Researcher: The target is threonine dehydratase from Bacillaceae: MEYLLKSKSSAIPCLIEADPGSNLYMIRSADTSGQGFNTKEELIQWVEENWNPEDFEDPEELKQAIRRISAD

The starting nanobody is: QVQLAETGGGLVQPGGARTLSCAASESIASFLAIGWYRQAPGKPRELVAEIDSDGTKTYGDSLKGRFTISRDNAANTVNLQMNNLAPEDTALYYCNAEVERGYFDLEYWGQGTQVTVSS

Here is the predicted structure of the unmutated complex.
Amino acid sequence: MEYLLKSKSSAIPCLIEADPGSNLYMIRSADTSGQGFNTKEELIQWVEENWNPEDFEDPEELKQAIRRISAD
Amino acid sequence: QVQLAETGGGLVQPGGARTLSCAASESIASFLAIGWYRQAPGKPRELVAEIDSDGTKTYGDSLKGRFTISRDNAANTVNLQMNNLAPEDTALYYCNAEVERGYFDLEYWGQGTQVTVSS
């Protein structure tokens, strides 16, 4: 699953990709830098530590994306 | 990651009773909520019973009086006592947990345990 999330500070959306079937967990920040993770838990923890929902145009979209990823 | 493991499913006769158990890999005392959902074929998943962090219990509307949820913090399990079972209770029963982490509420599911009430 892919989630495109607009931050308040950039026209380039952030990306979260989480696919348990292929064990693919990654993000791409608004500066286009990317980072991969070995597990969904590492991805979730990284987002908790590095992204604040209030920096996004729709904070609930980010919160719901993370909730859906945790439920997978 | 929180892992949830259900046990206690199987075949039961109408009017019978059964207890389901859900074991959690982390302390359930800290969860926002933990409980049971069920899904019958062709139907949406529905709440059966849930205990929140205050110990408040919530039951699905059609299940009042027949089902009892309980929490055993020492065993780190949540149990569902089901009485007077009927064919309409046939479903896959899932353990579900809600856990708060920072700005985020996380949700975890077990694999489910099948309860089949013979018609």
């Amino acid at each position: 699953m892919e989630y495109l999330l607009k931050s308040k500070s950039s026209a380039i959306p952030c990306l979260i990709e989480a696919d348990p079937g292929s064990n693919l967990y990654m993000i791409r920040s608004a500066d286009t830098s990317g980072q991969g993770f070995n597990t969904k838990e590492e991805l979730i923890q990284w987002v908790e530590e590095n992204w604040n929902p209030e920096d996004f145009e729709d904070p609930e979209e980010l919160k719901q994306a993370i909730r859906r990823i945790s439920a997978d | 990651q929180v892992q949830l493991a259900e046990t206690g499913g199987g075949l039961v006769q109408p009017g019978g009773a059964r207890t389901l158990s859900c074991a959690a890999s982390e302390s359930i005392a800290s969860f926002l909520a933990i409980g049971w959902y069920r899904q019958a074929p062709g139907k949406p998943r529905e709440l059966v019973a849930e205990i929140d962090s205050d110990g408040t219990k919530t039951y699905g509307d059609s299940l009042k009086g027949r089902f009892t949820i309980s929490r055993d913090n020492a065993a780190n399990t949540v149990n569902l006592q089901m009485n007077n079972l009927a064919p309409e209770d046939t479903a896959l029963y899932y353990c579900n947990a809600e856990v708060e982490r920072g700005y985020f509420d996380l949700e975890y599911w077990g694999q489910g345990t099948q309860v089949t009430v013979s018609s």

Modeller: All structures and binding outcomes discussed here are computed predictions, not measurements.

Researcher: Numbering sequentially along each chain, what do R101Y and F104R in the binder's CDR3 loop do?

Modeller: Predicted binding is greatly reduced. R101 only grazes target E48, but F104 sits against target V47, E48, P53, L62, K63 and I66. The variant has no reliable pose. That largely nonpolar patch probably suits a charged arginine poorly, though the two mutations aren't separated.

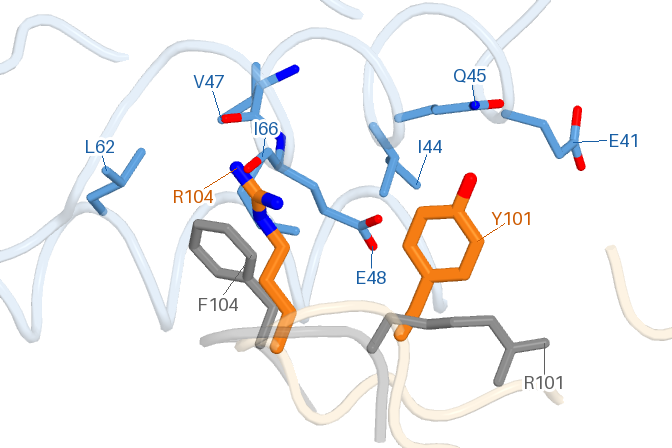
F104R and R101Y overlaid on the parent pose near target V47, E48, L62 and I66, with old side chains gray, new ones orange and target residues blue. The close-ups each come from a single predicted structure, whose polar contacts are dashed; only those that persist from model to model count as bonds in the text.

Researcher: What about L106I, further along CDR3?

Modeller: Predicted affinity decreases. Leucine rests against I44 and S70, both in target helices, while the isoleucine variant cannot be placed with confidence. Branching nearer the backbone may fit less well in this version of the loop.

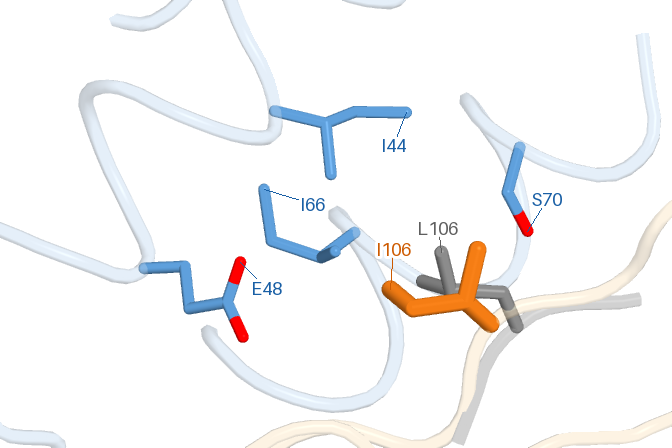
L106I beside target I44, E48, I66 and S70.

Researcher: And F104N with L106T?

Modeller: That pair is expected to hurt badly. Two hydrophobic side chains, which together cover target residues including I44, V47, L62 and I66, become smaller and polar. No dependable pose emerges, plausibly because too much nonpolar packing is lost.

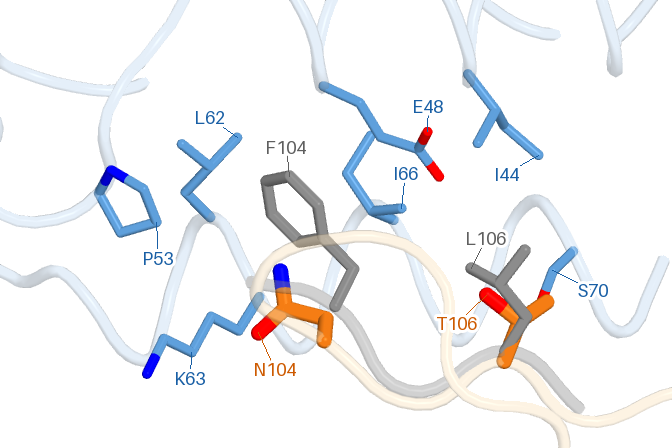
F104N and L106T overlaid on the parent pose near target I44, L62, I66 and S70.

Researcher: How does F104R fare alongside Y103M?

Modeller: Predicted affinity decreases sharply. Binder Y103 hydrogen-bonds to the target's loop residue N52 and lies against N52 and P53. This variant removes both neighbouring aromatic rings, and its placement is uncertain. Arginine is again a suspect, but methionine may contribute.

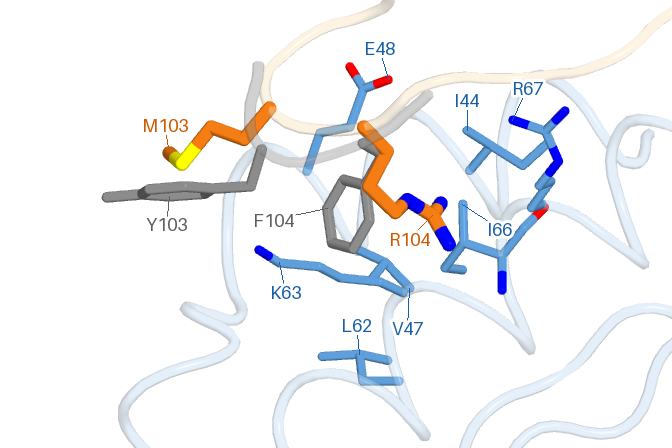
Y103M and F104R overlaid on the parent pose near target V47, E48, L62 and K63.

Researcher: What happens with Y103W and L106Q?

Modeller: Predicted binding is much reduced, with no trustworthy pose. Tryptophan is aromatic but bulkier than tyrosine and lacks its hydroxyl, while glutamine puts a polar amide where leucine meets target I44. Either could be responsible.

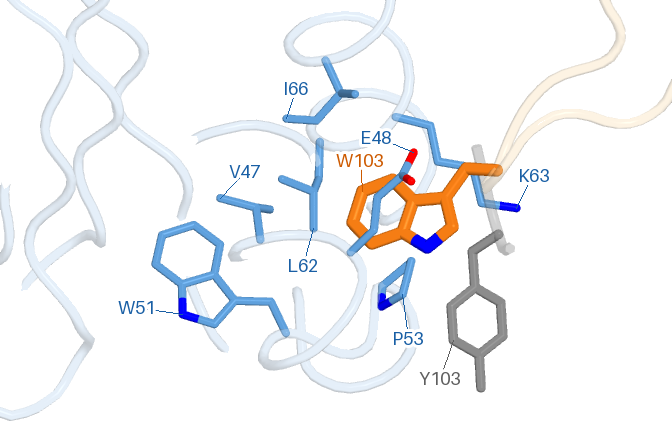
Y103W with target V47, W51, P53 and L62.

Researcher: And R101S alone?

Modeller: Predicted binding is improved. Arginine's glancing contact with target E48 gives way to a hydrogen bond from serine, and binder E98 adds packing against target R67, its salt-bridge partner. A short hydroxyl side chain may meet E48 more easily than a long, flexible one, despite arginine's complementary charge. R101S enters the parent sequence.

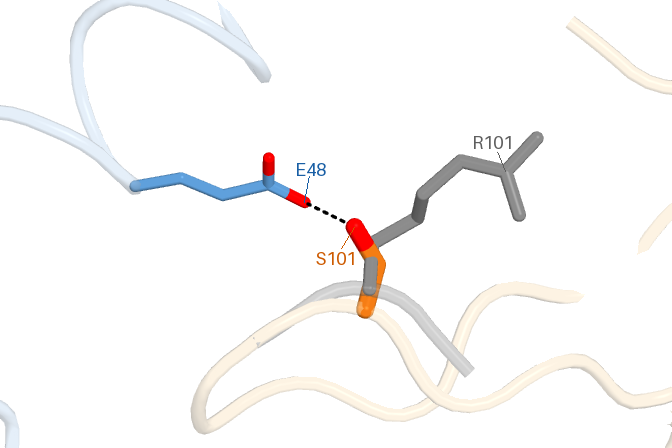
R101S beside target E48.

Researcher: On that parent, what do the CDR3 mutations L106V and E107V give?

Modeller: Predicted affinity increases, and both are carried forward. V106 only brushes target I44, E48, I66 and S70. At 107, the salt bridge to target R67 and the backbone-to-backbone hydrogen bond with A71 disappear, but valine nestles against R67, S70 and A71 and keeps the backbone bond to S70. Binder framework residue W109 trades packing on A71 for a hydrogen bond to its backbone. These gains may outweigh the lost charge pair, although neither mutation can take sole credit.

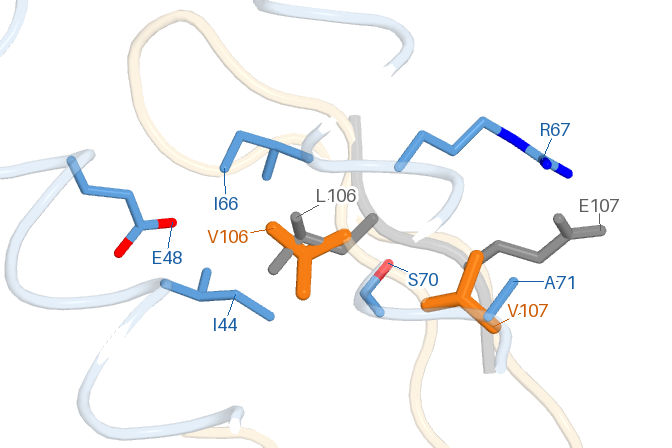
L106V and E107V among target I44, I66, R67, S70 and A71.

Researcher: What about Y103V with V106I?

Modeller: A large drop in binding is predicted, and the pose is unresolved. Valine cannot reproduce tyrosine's side-chain hydrogen bonding or its reach across target N52 and P53. That is a plausible cause, though the lightly engaged position 106 changes too.

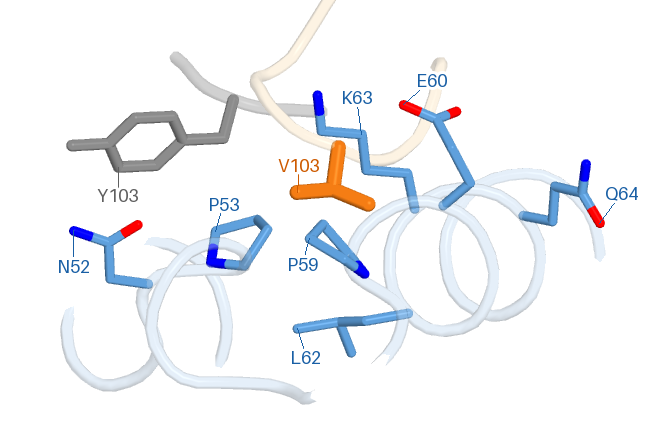
Y103V overlaid on the parent pose near target N52, P53 and K63.

Researcher: How does E98Q, also in CDR3, do with V107L?

Modeller: Predicted affinity decreases steeply. Neutral glutamine loses the salt bridge and hardly reaches target R67. Leucine keeps the contacts with target S70 and A71 but no longer rests against R67. Both mutations loosen the hold on the same arginine, which may explain the drop.

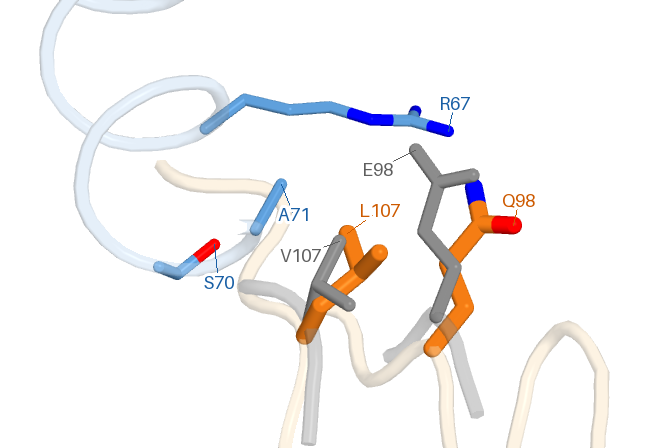
E98Q and V107L beside target R67, S70 and A71.

Researcher: And E98Y with V106T?

Modeller: Together they are expected to hurt considerably. Tyrosine cannot form E98's salt bridge to target R67, and threonine brings a hydroxyl near the nonpolar target residues I44 and I66. Without a reliable pose, both explanations remain inferences.

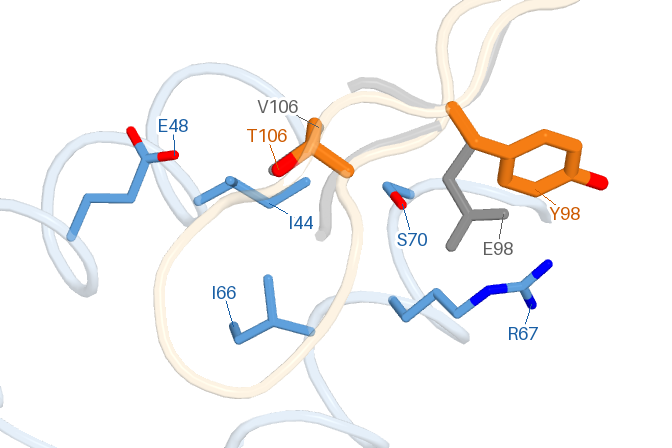
E98Y and V106T overlaid on the parent pose near target I44, I66, R67 and S70.

Researcher: What comes of E100Q and V106I, both in CDR3?

Modeller: Predicted binding is improved, and both join the parent sequence. The contacts don't explain the gain: position 100 has no consistent target partner either way, and isoleucine, like valine, only skims target I44, E48, I66 and S70. Either mutation could be responsible.

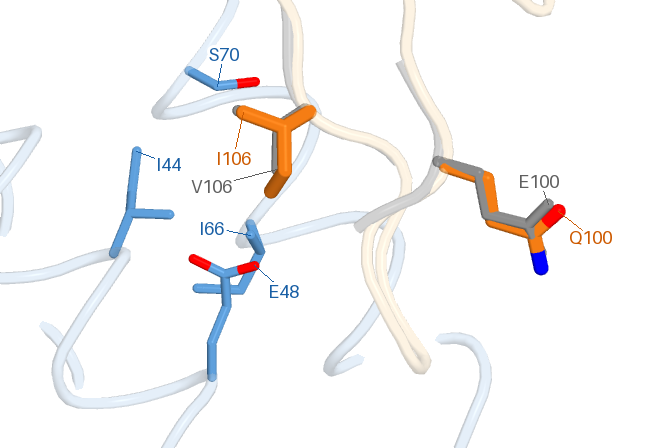
V106I and E100Q, shown with target I44, E48, I66 and S70.

Researcher: What if I106L and V107E restore the starting residues there?

Modeller: Predicted binding is strongly reduced. Leucine again rests against target I44 and S70. Glutamate regains the salt bridge to target R67 and the backbone bond with A71, but lacks valine's packing against R67 and S70. Binder W109 swaps its hydrogen bond to A71 back for packing. The valine arrangement seems worth more than the extra salt bridge, though both positions change.

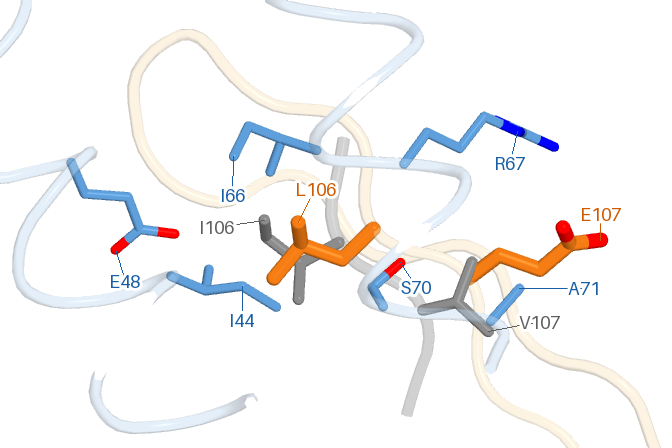
I106L and V107E among target I44, R67, S70 and A71.

Researcher: How about Y103F with V107T?

Modeller: Predicted affinity decreases markedly. Phenylalanine still lies against target N52 and P53 but, lacking the hydroxyl, loses the hydrogen bond to N52. Threonine, similar to valine in shape but polar, keeps target S70 and A71 and loses R67. Either loss may matter.

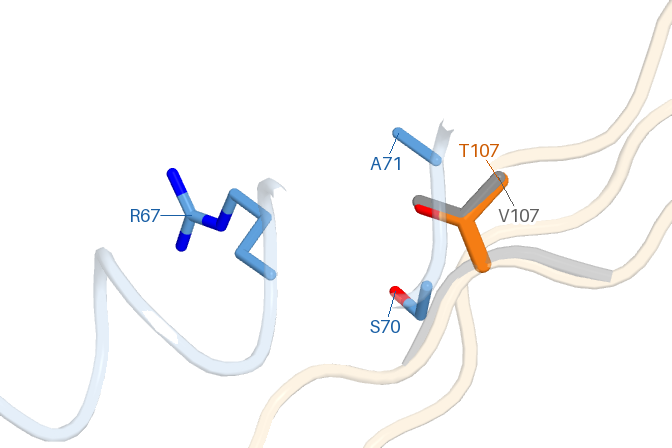
V107T beside target R67, S70 and A71.

Researcher: And D105N with V107I?

Modeller: Predicted binding is essentially unchanged, so the parent sequence stays. CDR3 position 105 only grazes target R67 and S70, charged or not, and isoleucine reproduces valine's contacts. Position 107 appears to accept either of these beta-branched, nonpolar side chains.

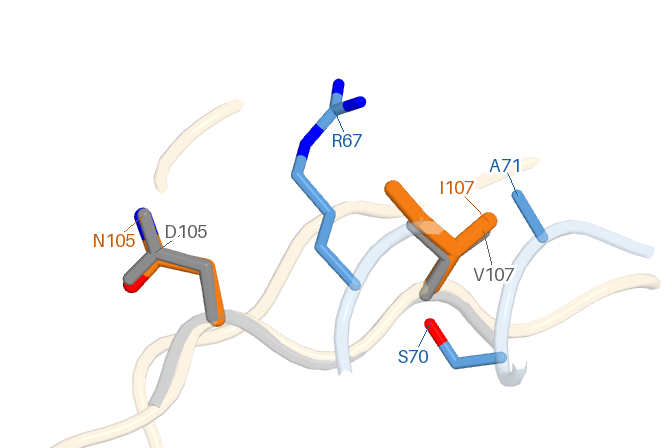
D105N and V107I near target R67, S70 and A71.

Researcher: What does V107E do by itself?

Modeller: It is expected to hurt severely. Valine fits against target R67, S70 and A71, whereas the glutamate variant cannot be placed reliably. This isolates position 107 and suggests that compact nonpolar packing suits it better than a charge, even beside an arginine.

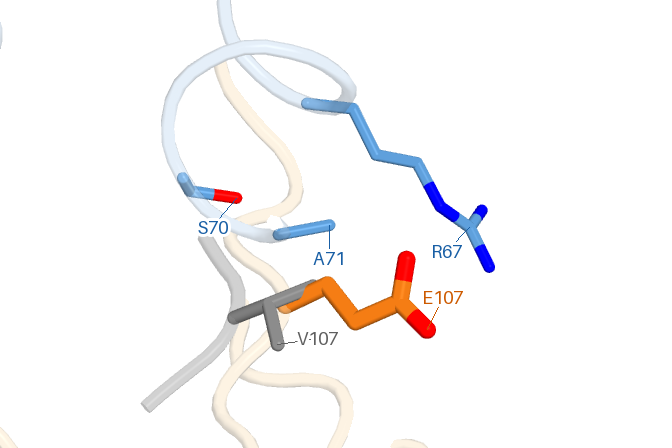
V107E with target R67, S70 and A71.

Researcher: And I106E alone?

Modeller: Predicted binding is greatly reduced, and the pose is uncertain. Although isoleucine makes only light contacts, glutamate would put a negative charge near the target's nonpolar I44 and I66 and acidic E48, probably an unfavorable setting.

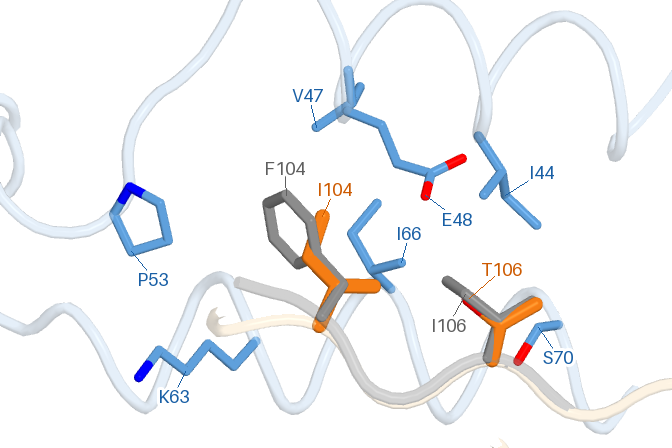
F104I and I106T overlaid on the parent pose near target I44, V47, P53 and I66.

Researcher: What about F104I with I106T, the variant that precedes I106E on the same parent?

Modeller: Predicted affinity decreases by a wide margin, with no dependable pose. Isoleucine is hydrophobic but probably cannot cover the patch around target V47, P53, L62 and I66 as phenylalanine's ring does. Threonine also adds polarity near target I44, so the cause may be shared.

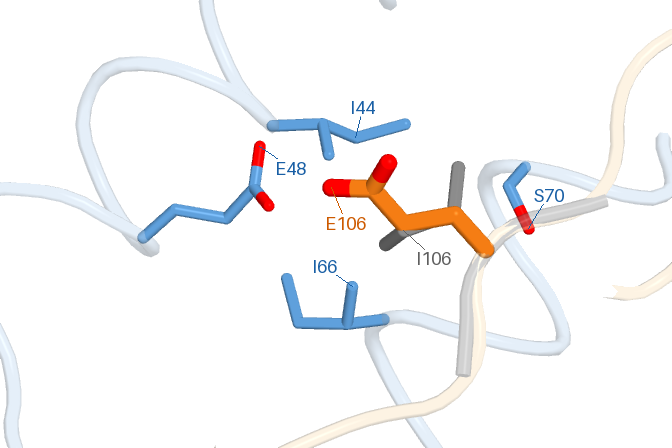
I106E overlaid on the parent pose near target I44, E48, I66 and S70.

Researcher: What do Y103A and D105T give?

Modeller: A large loss of binding is predicted, and placement is unreliable. Alanine removes the ring and hydroxyl that engage target N52 and P53. That seems the likelier cause, since D105 scarcely meets target R67 and S70, but threonine could also alter the loop's shape.

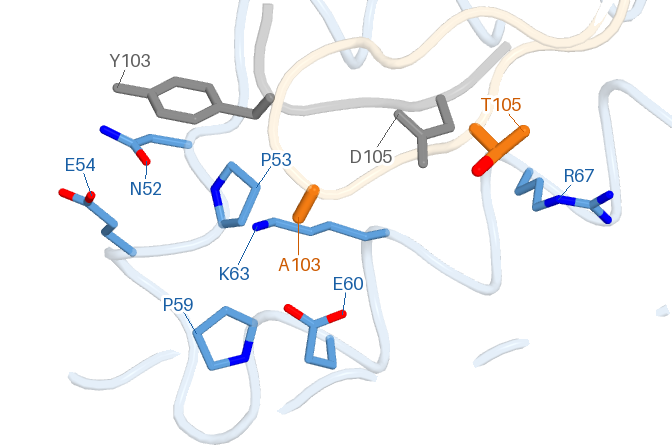
Y103A and D105T overlaid on the parent pose near target N52, P53 and R67.

Researcher: And E98F?

Modeller: Predicted binding is reduced. Phenylalanine lies against target R67 but cannot form the salt bridge, and binder V107 loses its own packing against that arginine. At 98, charge pairing appears more useful than a ring.

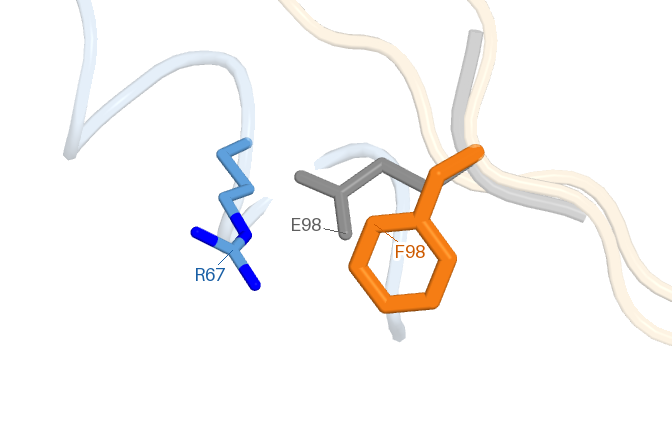
E98F beside target R67.

Researcher: Which design comes out best overall?

Modeller: The one carrying E100Q, R101S, L106I and E107V, whose interface is confidently modelled and whose predicted binding is far better than the start's: QVQLAETGGGLVQPGGARTLSCAASESIASFLAIGWYRQAPGKPRELVAEIDSDGTKTYGDSLKGRFTISRDNAANTVNLQMNNLAPEDTALYYCNAEVQSGYFDIVYWGQGTQVTVSS

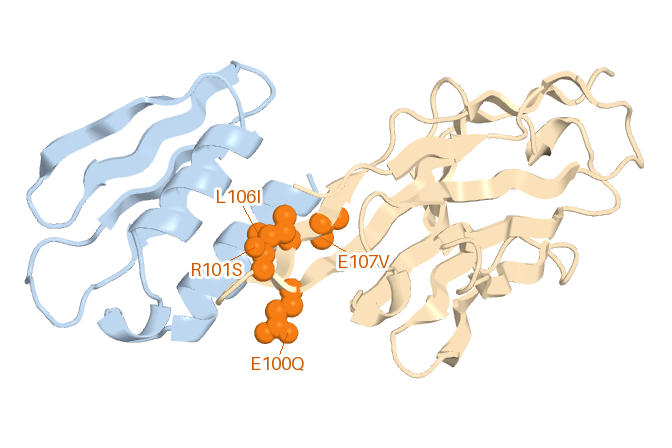
The final complex, with the target pale blue, the binder pale orange and the side chains that differ from the start as orange spheres.

Researcher: What does this target want from a binder?

Modeller: The predictions favor an interface carried by CDR3. Phenylalanine at 104 covers the largely nonpolar patch around target V47, P53, L62 and I66, while tyrosine at 103 offers a ring and a hydrogen bond to target N52. Serine at 101 suits target E48. Target R67 is best met by glutamate at 98 and a beta-branched nonpolar residue, valine or isoleucine, at 107, with framework W109 bonding to the backbone of target A71. Position 106 does best when aliphatic, though the preferred shape seems to depend on its neighbours.

They argue against glutamate at 106 or 107 and against losing the acid at 98. Every variant replacing Y103 or F104 also fares far worse, although each carries a second mutation.